# Editing a nanobody against a protein adenylyltransferase

The binder covers a surface where a helix bearing charged and hydrophobic side chains runs beside a short strand. This surface belongs to a protein adenylyltransferase from Methanobacteriaceae, and the sequence used may be just one domain of it.

Target sequence: MKTCQLNDPEKESLKEKLASKIKTYPEILFCYIHGSFLEGAWFRDVDLAVYLKDDSFKDVFSYEHKVSLELEGLISLPVDLKILNVTPLSFRYQVSKGEVLFSRDEELRTDFLERTWQLYLDLKPIREEYYRELLEE

Starting nanobody (VHH): QVQLVESGGGLVRTGGSLRLSCAASGSISSKQDRKWYRQAPGLQREWIATIGPRFPNLYASSVEGRFTGSRENEETVYLYLNNLEPEDTAVYYCEVFDPGRIKRYWGQGTQVTVSS

Every structure here, and every gain, loss or unchanged result, is computed rather than measured. Each candidate is compared with the incumbent, the best design so far. Numbering is sequential along each chain and follows no antibody scheme.

## R104→D

Problem: The binder's R104, in CDR3, forms a salt bridge with target E107 and rests against T110. What does reversing its charge do?

Solution: It brings a predicted loss, and the candidate cannot be placed reliably on the target. Aspartate probably replaces attraction to E107 with repulsion.

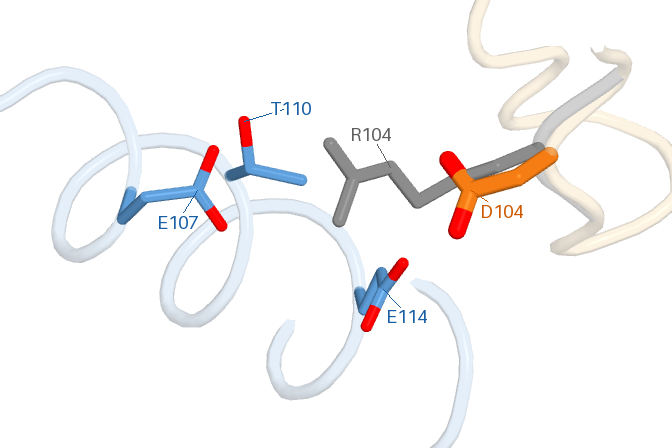
R104→D overlaid on the incumbent's pose, with the old side chain gray, the new one orange, and target E107, T110 and E114 blue. Only one of the repeated predictions is pictured each time, with dashes for its possible hydrogen bonds; the text counts only contacts that most of the models share.

## T50→Q + R104→K

Problem: Binder T50, in CDR2, hydrogen-bonds to target E106, while binder R104 pairs with neighboring E107. How do glutamine and lysine fare?

Solution: The result is a predicted loss, with no dependable pose. Keeping polarity and charge is not enough, so side-chain geometry may matter at either position.

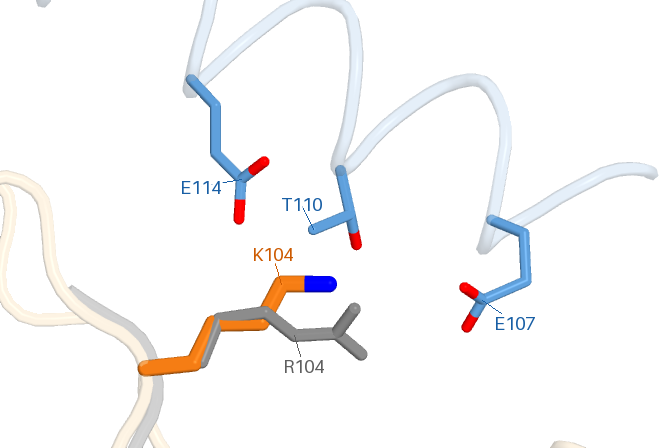
R104→K overlaid on the incumbent's pose near target E107, T110 and E114.

## R54→Y + F97→N

Problem: Binder R54 (CDR2) makes a salt bridge with target E99, and binder F97 (CDR3) lies against target L113 and E114. What follows from replacing both?

Solution: A loss is predicted, and the new contacts are uncertain. Removing the charge pair, the aromatic packing or both could account for it.

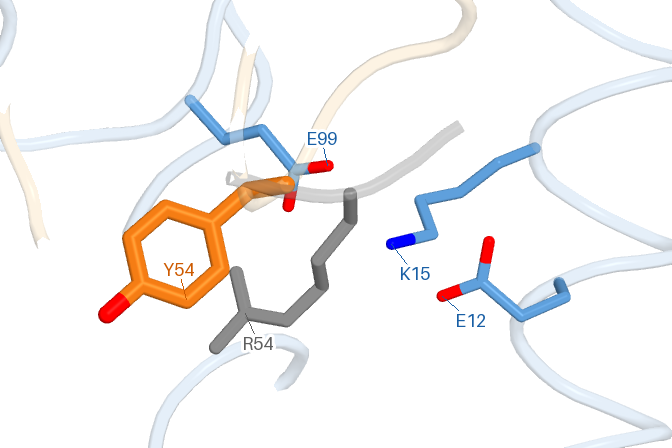
R54→Y superimposed on the incumbent's pose beside target E12, K15 and E99.

## T50→N + P99→L

Problem: Binder T50 bonds to target E106, and P99 in CDR3 sits against target W117. What happens with asparagine and leucine?

Solution: This pair gives a predicted loss and no trustworthy placement. A disturbed hydrogen bond or a looser loop is plausible, but the effects cannot be separated.

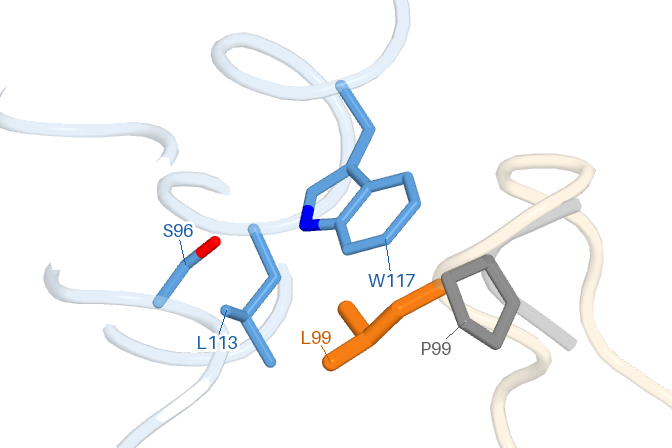
P99→L laid onto the incumbent's pose near target S96, L113 and W117.

## D33→G + F97→L

Problem: Binder D33 (CDR1) pairs with target R109 but lies near the like-charged E106. Binder F97 covers target L113 and E114. What do smaller residues do?

Solution: They produce a predicted loss, leaving the binding geometry unresolved. Glycine removes attraction along with repulsion, and leucine may cover the helix less well.

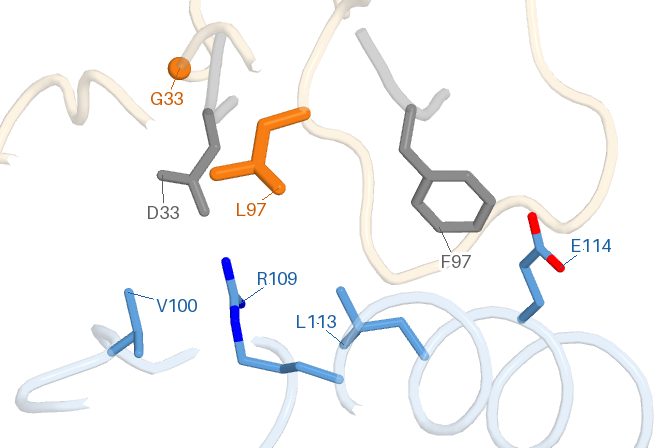
D33→G + F97→L overlaid on the incumbent's pose with target V100, R109, L113 and E114.

## R104→Y

Problem: Binder R104 both pairs with target E107 and leans on T110. How does an aromatic ring serve here?

Solution: Tyrosine comes out as a predicted loss, without a reliable pose. It might still pack, but it cannot make the salt bridge.

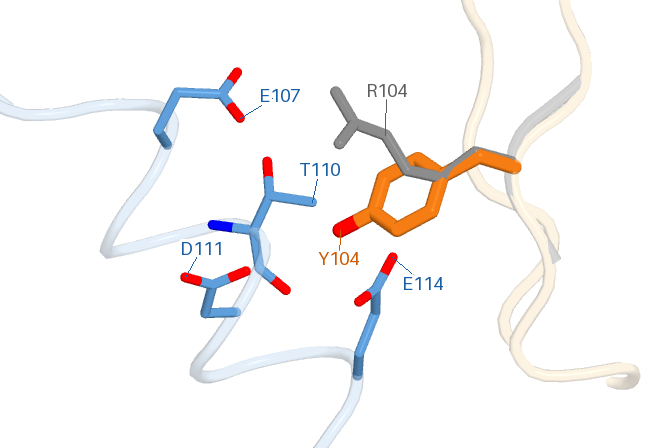
R104→Y superimposed on the incumbent's pose near target E107, T110, D111 and E114.

## F97→E

Problem: Binder F97 contacts target L113 and E114. What if it becomes acidic?

Solution: The prediction is a loss, with placement unclear. Glutamate likely suits neither the hydrophobic leucine nor the negative charge beside it.

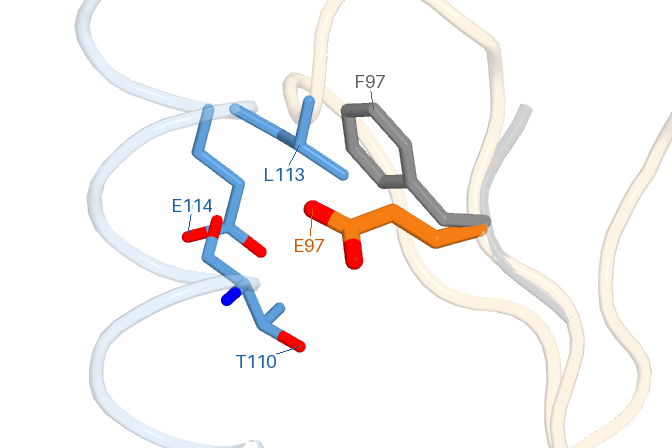
F97→E laid onto the incumbent's pose beside target T110, L113 and E114.

## G52→Q

Problem: Binder G52, in CDR2, has no consistent contact with the target. What does adding a glutamine side chain do?

Solution: It yields a predicted gain, and G52→Q is carried forward. Q52 touches target V100 and hydrogen-bonds to its backbone, probably anchoring CDR2 to the strand. Elsewhere, binder L58 now reaches target V100, and binder I102 reaches target E114.

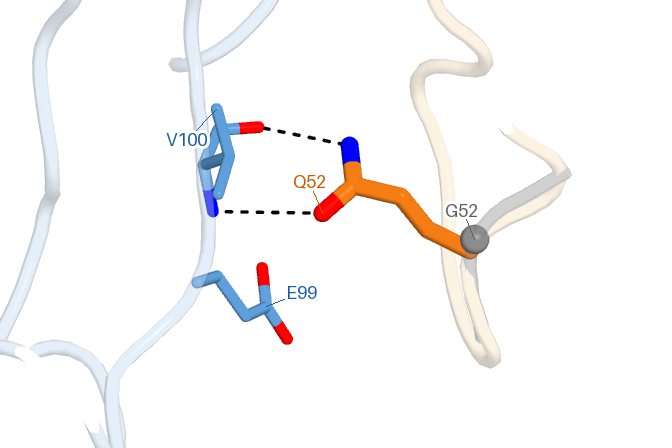
G52→Q with target E99 and V100.

## Q52→W + P99→E

Problem: Binder Q52 bonds to the backbone of target V100, and binder P99 meets target W117. How do tryptophan and glutamate compare?

Solution: The predicted loss is large, and no dependable pose emerges. Bulk replacing the amide could be responsible, as could a charge against W117.

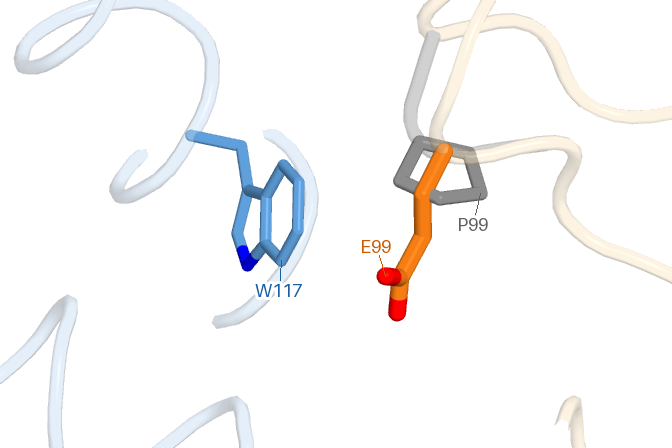
P99→E overlaid on the incumbent's pose beside target W117.

## Q52→Y

Problem: What happens if only binder Q52, the partner of target V100, becomes aromatic?

Solution: A large predicted loss follows, with uncertain contacts. The rigid ring probably cannot reproduce glutamine's backbone hydrogen bond and may crowd the strand.

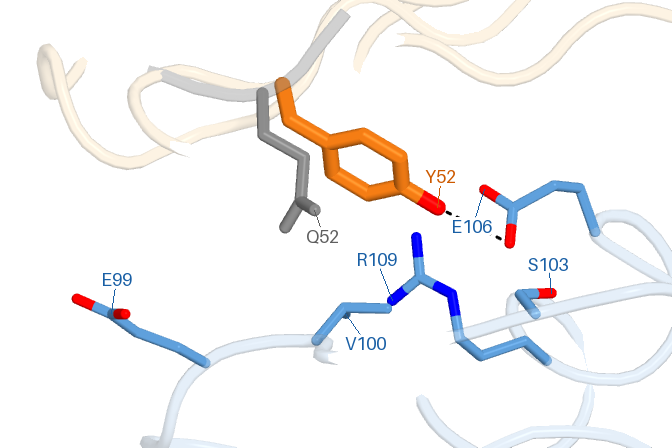
Q52→Y among target E99, V100, S103, E106 and R109.

## R104→L

Problem: Binder R104 contacts target E107 and T110. How does a purely hydrophobic replacement do?

Solution: Leucine causes a large predicted loss, and the complex is poorly defined. It likely leaves E107 without a needed charged partner.

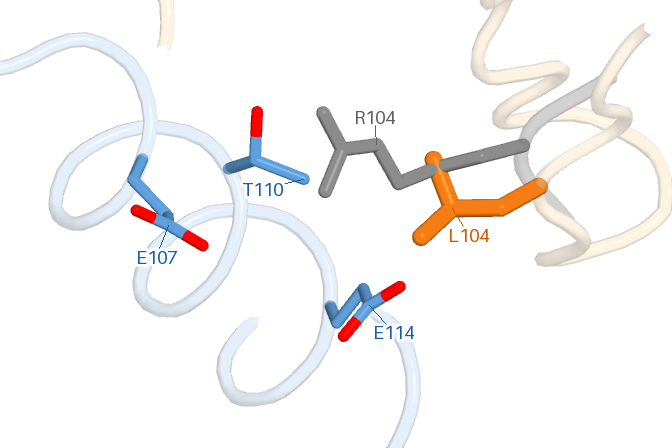
R104→L near target E107, T110 and E114.

## R104→Q

Problem: Glutamine is polar but neutral. What happens when it replaces binder R104 opposite target E107 and T110?

Solution: A loss is predicted, again without a settled pose. A shorter, uncharged hydrogen-bond donor appears unable to stand in for arginine.

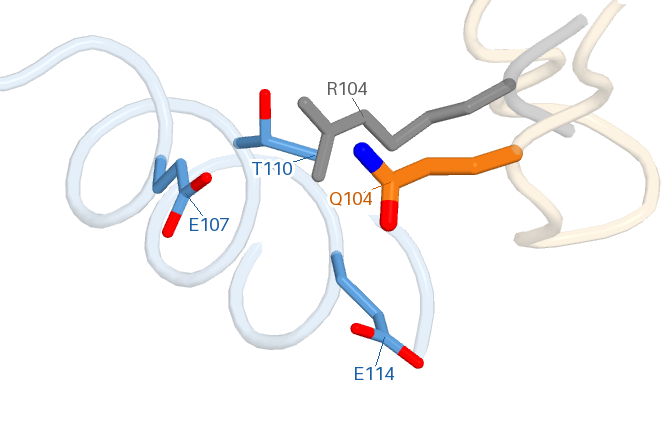
R104→Q near target E107, T110 and E114.

## F55→K + R104→N

Problem: Binder F55 (CDR2) only grazes target E12, K15 and E99, while binder R104 pairs with target E107. What comes of adding a positive charge at one site and removing it at the other?

Solution: Together they give a large predicted loss and no reliable placement. Losing arginine may be explanation enough, so the effect of F55→K remains unknown.

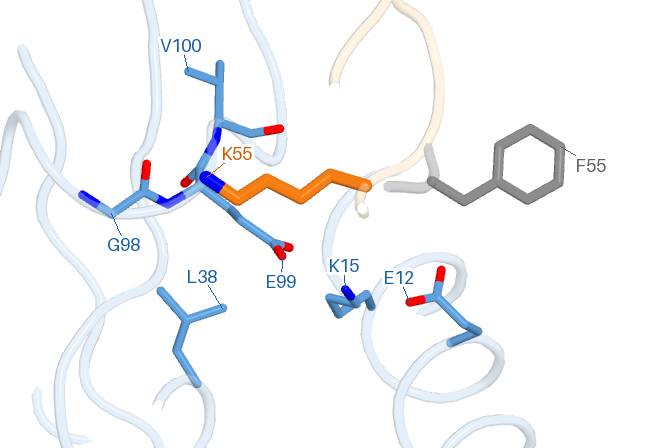
F55→K superimposed on the incumbent's pose near target E12, K15, L38 and E99.

## T50→V + L58→K

Problem: In CDR2, T50 bonds to target E106, and L58 rests on target V100 and F102. What if the polar residue turns hydrophobic and the hydrophobic one charged?

Solution: The candidate shows a large predicted loss, its pose unresolved. Valine lacks the bonding hydroxyl and lysine brings charge to a hydrophobic patch; either could hurt.

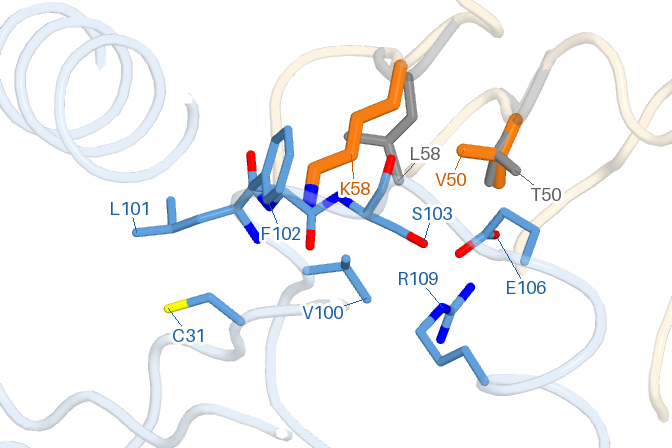
T50→V + L58→K overlaid on the incumbent's pose near target V100, L101, F102, S103 and E106.

## P99→R

Problem: Binder P99 lies against target W117. What does a long, positive side chain do there?

Solution: The prediction is essentially unchanged, and the incumbent keeps proline. R99 still meets W117 and hydrogen-bonds to the backbone of target S96, but binder I102 loses contact with target E114. These changes may cancel.

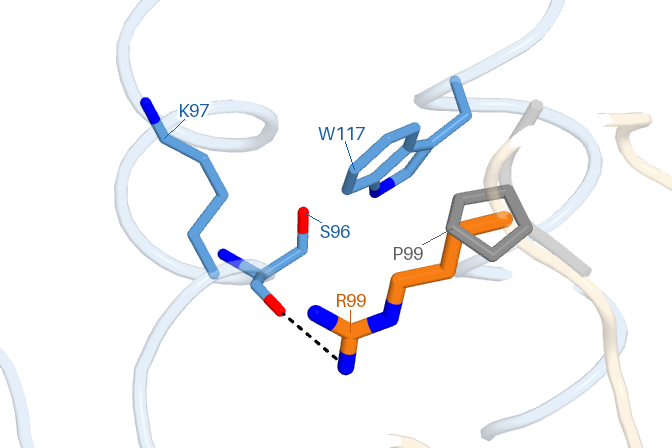
P99→R with target S96, K97 and W117.

## L58→F

Problem: Binder L58 touches target V100 and F102. How does a larger hydrophobic residue fare?

Solution: Phenylalanine delivers a predicted gain and joins Q52 in the incumbent. F58 spans target V100, L101, F102 and S103, suggesting that a broad ring covers the strand better. Binder T50 now packs against target E106, although binder D33 also comes close to that like charge.

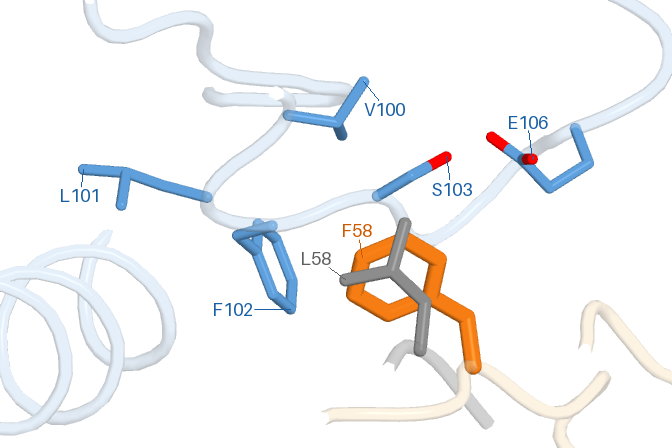
L58→F with target V100, L101, F102, S103 and E106.

## D33→N + I102→V

Problem: Binder D33 pairs with target R109 while sitting near E106, and I102 in CDR3 touches target W117 and Q118. What follows from neutralizing one and shortening the other?

Solution: A gain is predicted, and both edits are kept. N33 only brushes target V100 and R109, while V102 contacts target E114, W117 and Q118. Binder K35 gains packing against target E106, and binder F55 against target K15 and I33. Binder T50 stops packing against target E106, and binder F58 leaves target L101 and F102. Relieved repulsion may outweigh the lost salt bridge, or valine may fit better; neither edit is tested alone.

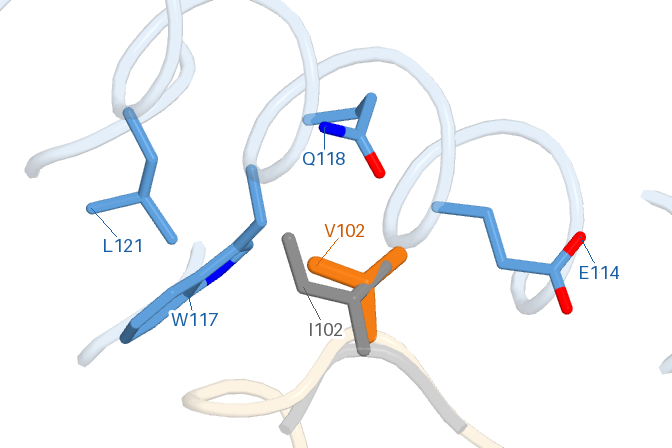
I102→V beside target E114, W117, Q118 and L121.

## R54→S

Problem: In this incumbent, binder R54 makes only glancing contact with target E12 and K15. What does serine do?

Solution: It leads to a predicted loss. S54 skims target E12 and E99, and binder F55 loses its packing against target I33. The direct contacts explain little, though arginine may help position the loop.

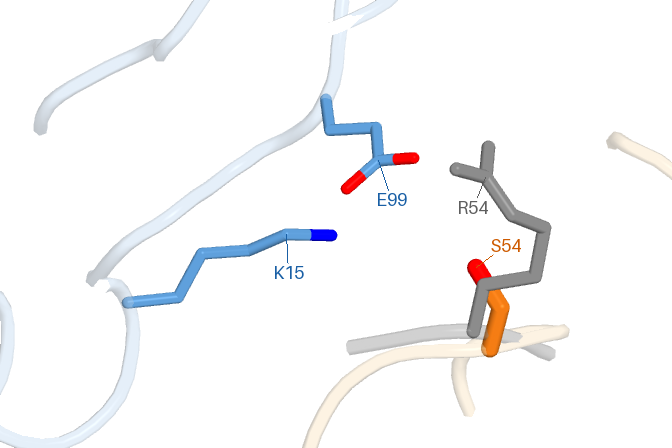
R54→S near target K15 and E99.

## D33→N + G52→Q + L58→F + I102→V

The best design overall carries these four edits. It shows a large predicted gain over the start, and its interface is modelled with moderate confidence.

Final sequence: QVQLVESGGGLVRTGGSLRLSCAASGSISSKQNRKWYRQAPGLQREWIATIQPRFPNFYASSVEGRFTGSRENEETVYLYLNNLEPEDTAVYYCEVFDPGRVKRYWGQGTQVTVSS

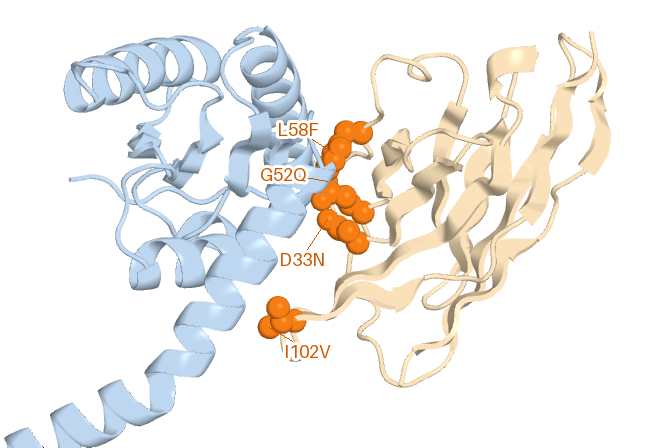
The final complex, with the target pale blue, the binder pale orange and the side chains that differ from the start as orange spheres.

Along the target's helix, the predictions favor charged and polar partners for the acidic end. Binder K35 and T50 bond to target E106, with binder W47 packed alongside, while binder Y37 and R104 engage target E107. Farther along, the binder's nonpolar F97, P99 and V102 cover target L113, E114, W117 and Q118, although position 99 also tolerates arginine.

At the strand, they favor glutamine at binder position 52 to bond with the target backbone, and phenylalanine at 58 for packing. Binder F55 settles among target K15, I33, L38, E99 and L101. Neutral N33 is favored together with V102 in the binder.

The predictions argue against replacing the binder's R104, making position 97 acidic, putting an aromatic ring at 52, or shortening R54 to serine.